# Antibody mutations at the interface with a Legionella cupin domain protein

The target is a cupin domain protein from Legionella.

Target sequence: MKISLKHQTTEHSNAPSCKVSEHHLNDPMMDCAIAKISGRYPETRRVVNLQCNELVYVFQGEGKVVVNHMEHKLSAGDAVLIEAGEKYYWEGDMQLFISCRPAWSMEQHQLVD

Starting antibody Fv, with each chain numbered sequentially: VH: QVQLQESGPGLVKPSETLSLTCTVSGFSVSDNNLHWVRQAPGKGLEWLGVIYGGVGAVYNTPFTSRLTISVDTSKNQFSLKLSSVTAADTAVYYCAREDDELLIHWGQGTLVTVSS VL: EIVLTQSPDFQSVTPKEKVTITCRASQSVFKDLHWYQQKPDQSPKLLIKHASELQSGIPSRFSGSGSGTDFTLTINSLEAEDAATYYCQQNLSVYYTFGQGTKLEIK

Co-folded model of the target and the binder:
């Protein structure tokens, strides 16, 4: 069993539009984070995970994800799985639970366009 | 001036590993997205995979268990290794540099024959 | 996997004719569809990018159209040097695929 309590998170900003609270479970096979989207992330272009599948649950707010040019409107209670190799961006005012498999790393996350 | 050149053995025995090197000039292998594409004689183009910025490799699904793409930054080269080859792996192998997700800069290609 | 199916596989053509080659994707690729020319014993050469944008240095007799699943490459007045094999290619995701090719020969 591995635990990360809400006081043990570290917060960082991927961009002004994307603030992340990261739970350090120290497991190579999956991870856990909370992301707050305010506007568009990334601000321009798109992102891709080369190795990770990204499971997302919207627990607060409204917005959209655009995956491979296809727009999907989202609100609280919705879930989306973004597969490795798919190009996407977020837009809106929402809070997301995010879990990647395998655990997310900077090297596999790329800006495209 | 951007240039890519494939090199390696022209003949590989079945069950062995096909190993090719792409030597590049005019850019750094660590700052670019670099592809391998092959073409069996008389057949179409087949995308094999890409390495992103010298770190992240993505392989076409049929090749995920046999294919490795890697870089050697000190020699400004990137390479392909394809294990357990058969006659079906006989092809011209191309290396290419991506420019804004497009395959614009290609090597001349090198024929590899898999034969006993 | 996104499969690209070209038509025809082969066409024998007369100079100055209009030639049309089609590419059909198994799912929408939007405008992430590109056309390459490969002459005998040469590397492929990008002709058309993003379905309809002419690559720098390519003659204006080449044009592309379409979006989604159905795409067309047109050679408006064929020249003898256009005898080659033509491939469509998609890059909707990081996984690239090519069509099977269309070979044009001069009568």

Every structure and binding outcome described here is a computational prediction, not a measurement.

## CDR-H3, CDR-H2 and CDR-L3

The first candidate combines heavy-chain E101P with light-chain L92H. E101 forms a salt bridge with target K87 and a hydrogen bond to the backbone of target D113, whose like charge sits nearby. L92 packs against target N68. The pair ranks worse than the start and yields no reliable binding geometry. Proline cannot make a salt bridge, but either mutation could be responsible.

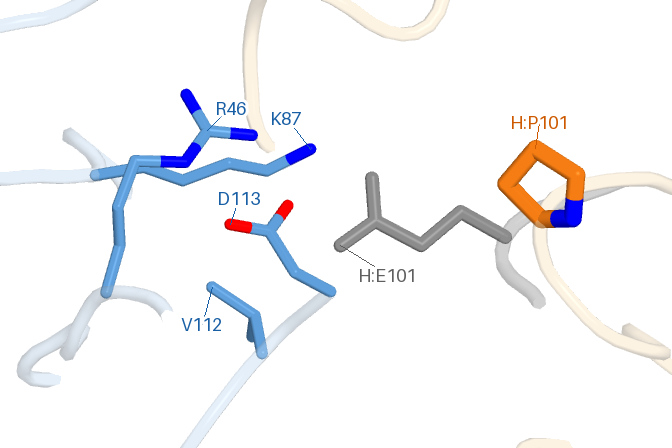
Heavy-chain E101P is overlaid on the earlier pose, with the old side chain gray, the new one orange, and target R46, K87, V112 and D113 blue. Only one of the repeated predictions is pictured each time, with dashes for its possible hydrogen bonds; the text follows the consensus of the predictions, so the two can differ.

Heavy-chain Y52L replaces a CDR-H2 tyrosine that lies against target L50 and Q110. The mutation is predicted to be harmful. The antibody's placement becomes uncertain, perhaps because leucine cannot span both residues as the broad ring does.

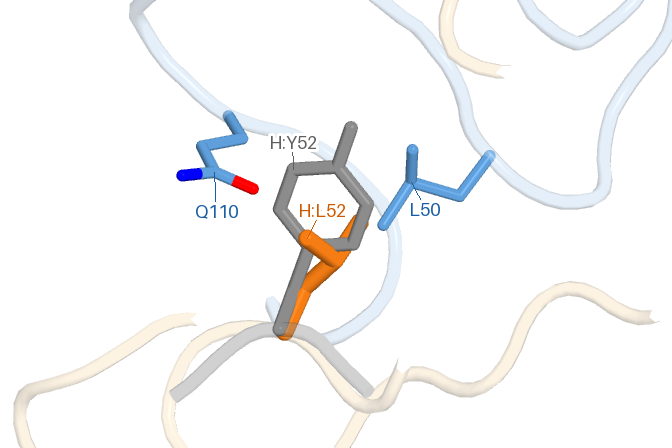
Heavy-chain Y52L is shown beside target L50 and Q110.

In CDR-L3, light-chain S93E/V94M changes two neighbors. S93 grazes target N68, G85 and K87, while V94 packs against target V48 and G85 and shares a backbone hydrogen bond with the latter. This candidate ranks worse, with no dependable pose. Longer side chains may crowd the close approach of the two backbones, though their effects cannot be separated.

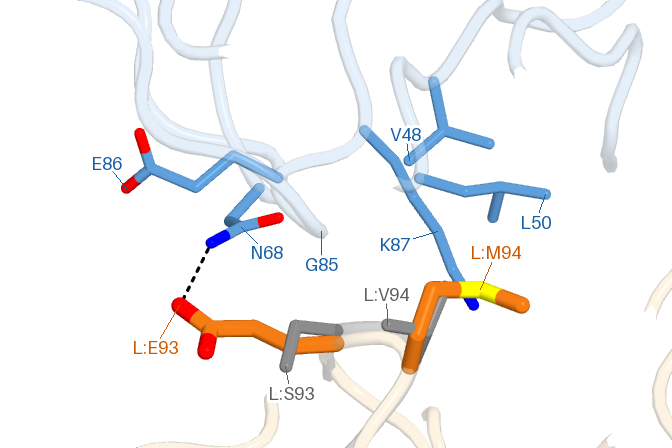
Light-chain S93E/V94M appears with target V48, L50, N68, G85, E86 and K87.

Light-chain L92S shortens the CDR-L3 side chain resting on target N68. It is predicted to destabilize the complex, and no clear binding mode emerges. Although asparagine is polar, it may be better served here by leucine's bulk than by a small hydroxyl group.

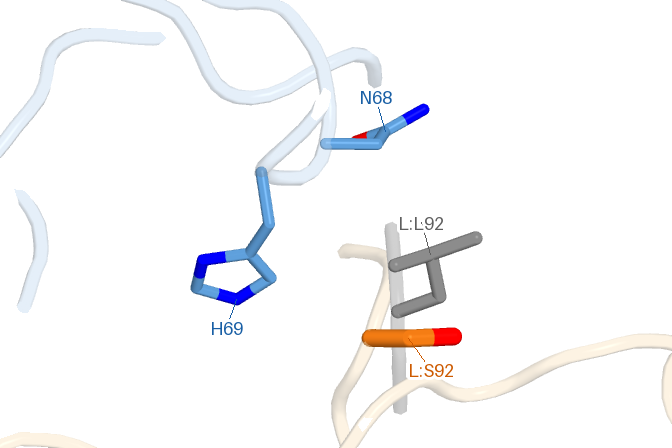
Light-chain L92S is shown near target N68 and H69.

## CDR-H2, CDR-L1 and CDR-H3

Next, heavy-chain G56K accompanies light-chain F30T. G56 in CDR-H2 only brushes target L50, whereas F30 in CDR-L1 covers target H69 and M70. The combination ranks worse, leaving the start as the incumbent. Its pose is unresolved, and either the lost ring or the added lysine could be the cause.

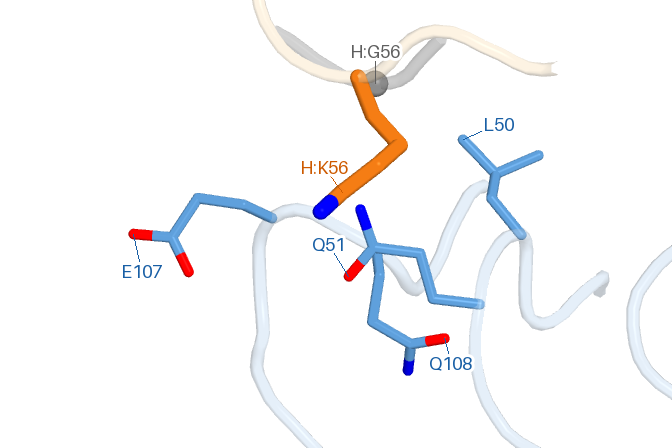
Heavy-chain G56K is overlaid on the earlier pose near target L50, Q51, E107 and Q108.

Heavy-chain V55K alters a CDR-H2 residue in marginal contact with target E107 and Q110. It is predicted to be helpful, and this candidate becomes the incumbent. Lysine touches the same residues just as lightly, so contacts do not explain the gain. Longer-range attraction to the negative charge of target E107 is one possibility.

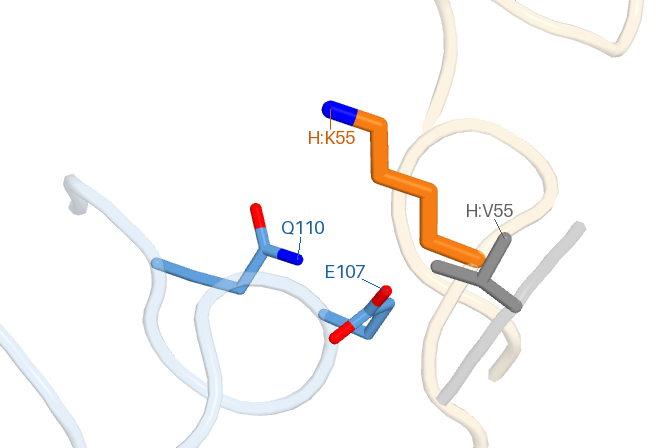
Heavy-chain V55K appears beside target E107 and Q110.

On that background comes heavy-chain E101D with light-chain F30Y. E101 pairs with target K87 and meets target D113 through packing and a backbone hydrogen bond, while F30 lies on target H69 and M70. The pair is predicted to be harmless but offers no advantage, so the incumbent stays. Aspartate keeps the salt bridge and packing without the hydrogen bond, tyrosine keeps only H69, and heavy-chain K55 now packs against target E107. That hydrogen bond seems dispensable, at least in this combination.

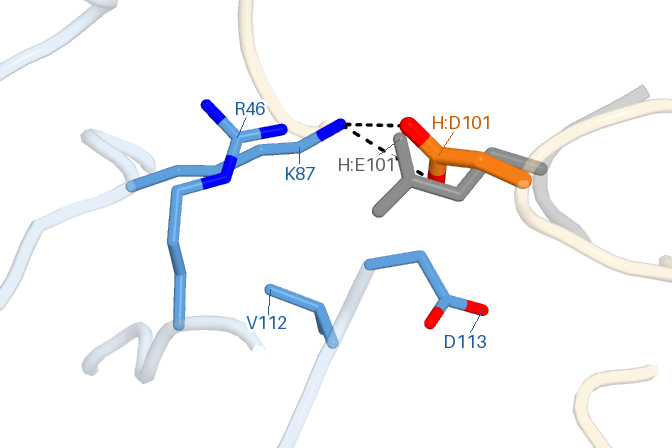
Heavy-chain E101D is shown with target R46, K87, V112 and D113.

Heavy-chain Y52T with light-chain F30N swaps two aromatic residues for small polar ones. Y52 contacts target L50 and Q110, and F30 contacts target H69 and M70. The result ranks far worse, and the antibody cannot be placed with confidence. Removing rings from two separate patches probably sacrifices too much packing, although the share of each is unknown.

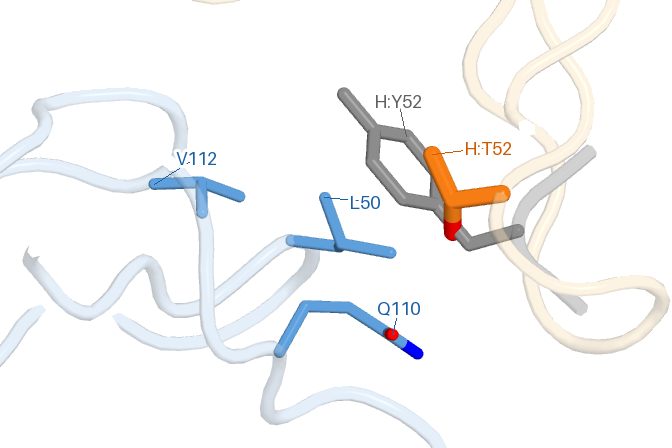
Heavy-chain Y52T appears near target L50, Q110 and V112.

## CDR-L1 and target H69

Light-chain D32M replaces an aspartate that hydrogen-bonds to target H69 and packs against it. This mutation is predicted to be very harmful, leaving no trustworthy pose. Methionine is longer and a poor hydrogen-bond acceptor, which suggests that the histidine needs a compact polar partner here.

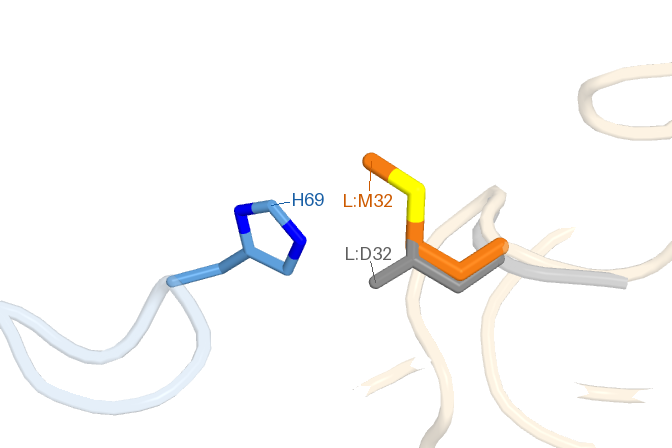
Light-chain D32M is overlaid on the earlier pose beside target H69.

Light-chain F30Y now comes alone, adding a hydroxyl to the ring that covers target H69 and M70. It ranks about level with the incumbent and is not carried forward. Again tyrosine packs only against H69, and heavy-chain K55 gains contact with target E107. Either ring appears adequate for covering the histidine, and the similar result with heavy-chain E101D included implies that shortening that acid is roughly neutral too.

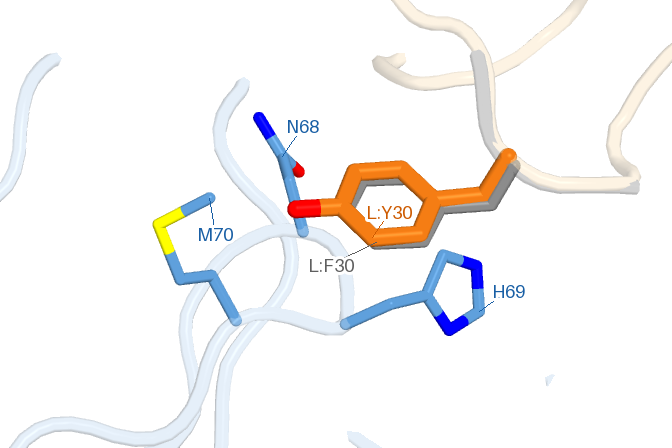
Light-chain F30Y is shown with target N68, H69 and M70.

## CDR-H2 and CDR-L1

Heavy-chain G56V adds a side chain where glycine only skims target L50, E107 and Q110. The candidate ranks far better and takes over as the incumbent. Valine packs against target L50 and Q51 in a loop and E107 and Q108 in a helix, while heavy-chain E101 stops packing against target D113. The likely explanation is that a compact, branched side chain fills vacant space between loop and helix. Replacing glycine may also make CDR-H2 less flexible.

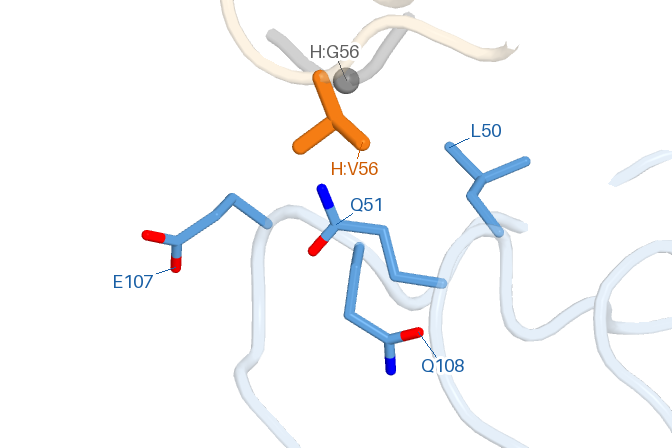
Heavy-chain G56V appears among target L50, Q51, E107 and Q108.

Light-chain F30L/D32T changes both partners of target H69, which in this incumbent packs against F30 and hydrogen-bonds to D32. Together the mutations are predicted to destabilize the complex severely, and no convincing pose remains. Leucine lacks the flat ring and threonine lacks the carboxylate, so either loss, or both, may undo this patch.

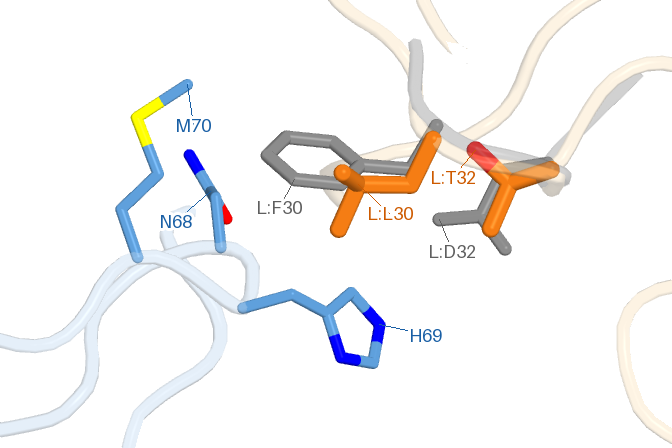
Light-chain F30L/D32T is shown beside target N68, H69 and M70.

## The edges of CDR-H3 and CDR-L3

Heavy-chain D100S is paired with light-chain S93T. D100 has no consistent contact with the target, and S93 lightly touches target N68, G85 and K87. The pair ranks better, so both mutations join the incumbent. The new serine just reaches target D113, and threonine adds a faint contact with target E86. Such small contacts explain little. Removing a negative charge near target D113 might help, as might steadying CDR-L3 with a branched residue, but neither mutation is tested alone.

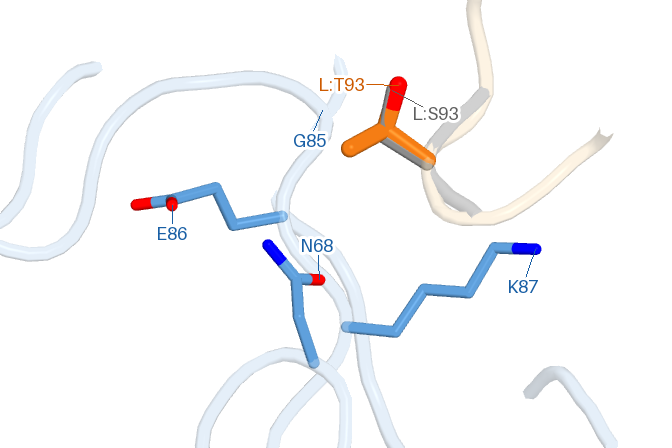
Light-chain S93T appears with target N68, G85, E86 and K87.

## CDR-H2 and CDR-L3 around target L50

Heavy-chain V56Y puts a large ring where valine sits against target L50, Q51, E107 and Q108. The change is predicted to be harmful, and valine stays. Tyrosine contacts the same four residues, and light-chain V94 even gains packing against target L50, so lost contacts are not the explanation. The ring may simply fit this space less comfortably.

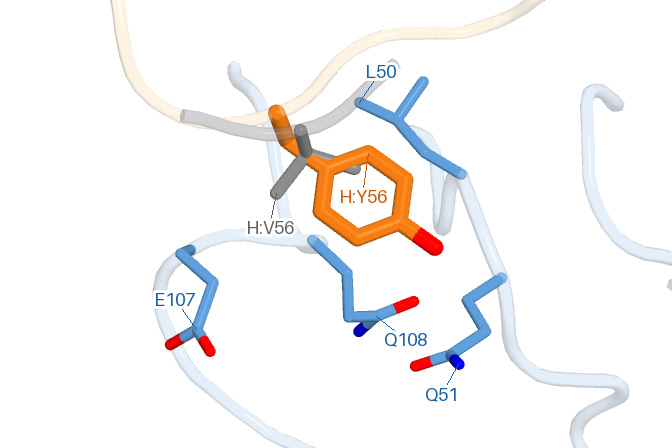
Heavy-chain V56Y is shown among target L50, Q51, E107 and Q108.

Heavy-chain Y52D comes with light-chain Y95L. Y52 rests on target L50 and Q110, while Y95 in CDR-L3 grazes target A84 and G85. This candidate ranks far worse than the incumbent. Aspartate still packs against L50 and now hydrogen-bonds to Q110, as does heavy-chain N33, but leucine makes no lasting target contact. Light-chain F30 regains target M70, and light-chain V94 trades target V48 for L50. The new hydrogen bonds may not repay the cost of replacing a ring with a charge beside a hydrophobic residue, though Y95L could also contribute.

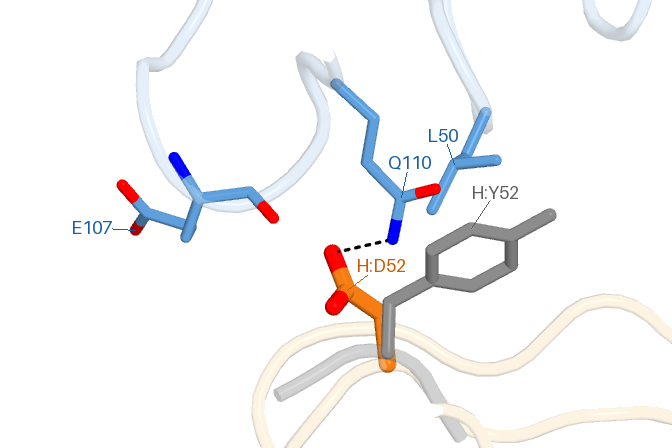
Heavy-chain Y52D appears beside target L50, E107 and Q110.

## The whole interface

The best design carries heavy-chain V55K/G56V/D100S and light-chain S93T. It ranks far better than the start, and its interface is predicted with confidence.

Final sequences: VH: QVQLQESGPGLVKPSETLSLTCTVSGFSVSDNNLHWVRQAPGKGLEWLGVIYGGKVAVYNTPFTSRLTISVDTSKNQFSLKLSSVTAADTAVYYCAREDSELLIHWGQGTLVTVSS VL: EIVLTQSPDFQSVTPKEKVTITCRASQSVFKDLHWYQQKPDQSPKLLIKHASELQSGIPSRFSGSGSGTDFTLTINSLEAEDAATYYCQQNLTVYYTFGQGTKLEIK

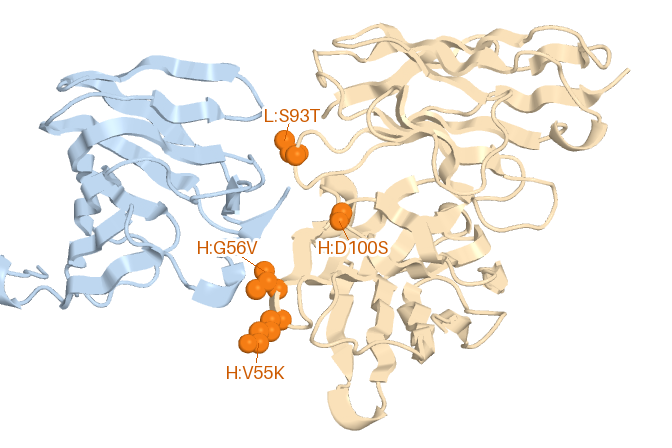
The final complex shows the target in pale blue and the antibody in pale orange, with side chains that differ from the start as orange spheres.

Around target L50, the predictions favor close packing from CDR-H2: tyrosine at heavy-chain 52 and a compact hydrophobic residue at heavy-chain 56, where valine outranks both glycine and tyrosine. Heavy-chain V58, never varied, completes this patch. At heavy-chain 55, near target E107, lysine is preferred to valine.

For target H69, they favor an aromatic ring at light-chain 30 and a hydrogen-bonding aspartate at light-chain 32. Target K87 pairs with either glutamate or aspartate at heavy-chain 101. In CDR-L3, light-chain L92 and V94 supply hydrophobic packing, while the backbones of light-chain N91 and V94 hydrogen-bond to target K87 and G85, respectively. At the edge, heavy-chain S100 and light-chain T93 are favored as a pair.

The predictions argue against removing the ring at heavy-chain 52, oversizing heavy-chain 56, making light-chain 32 hydrophobic or shrinking light-chain 92 to serine. Proline at heavy-chain 101, nonaromatic residues at light-chain 30 and long side chains at light-chain 93 and 94 also look best avoided, although that evidence comes only from combined mutations.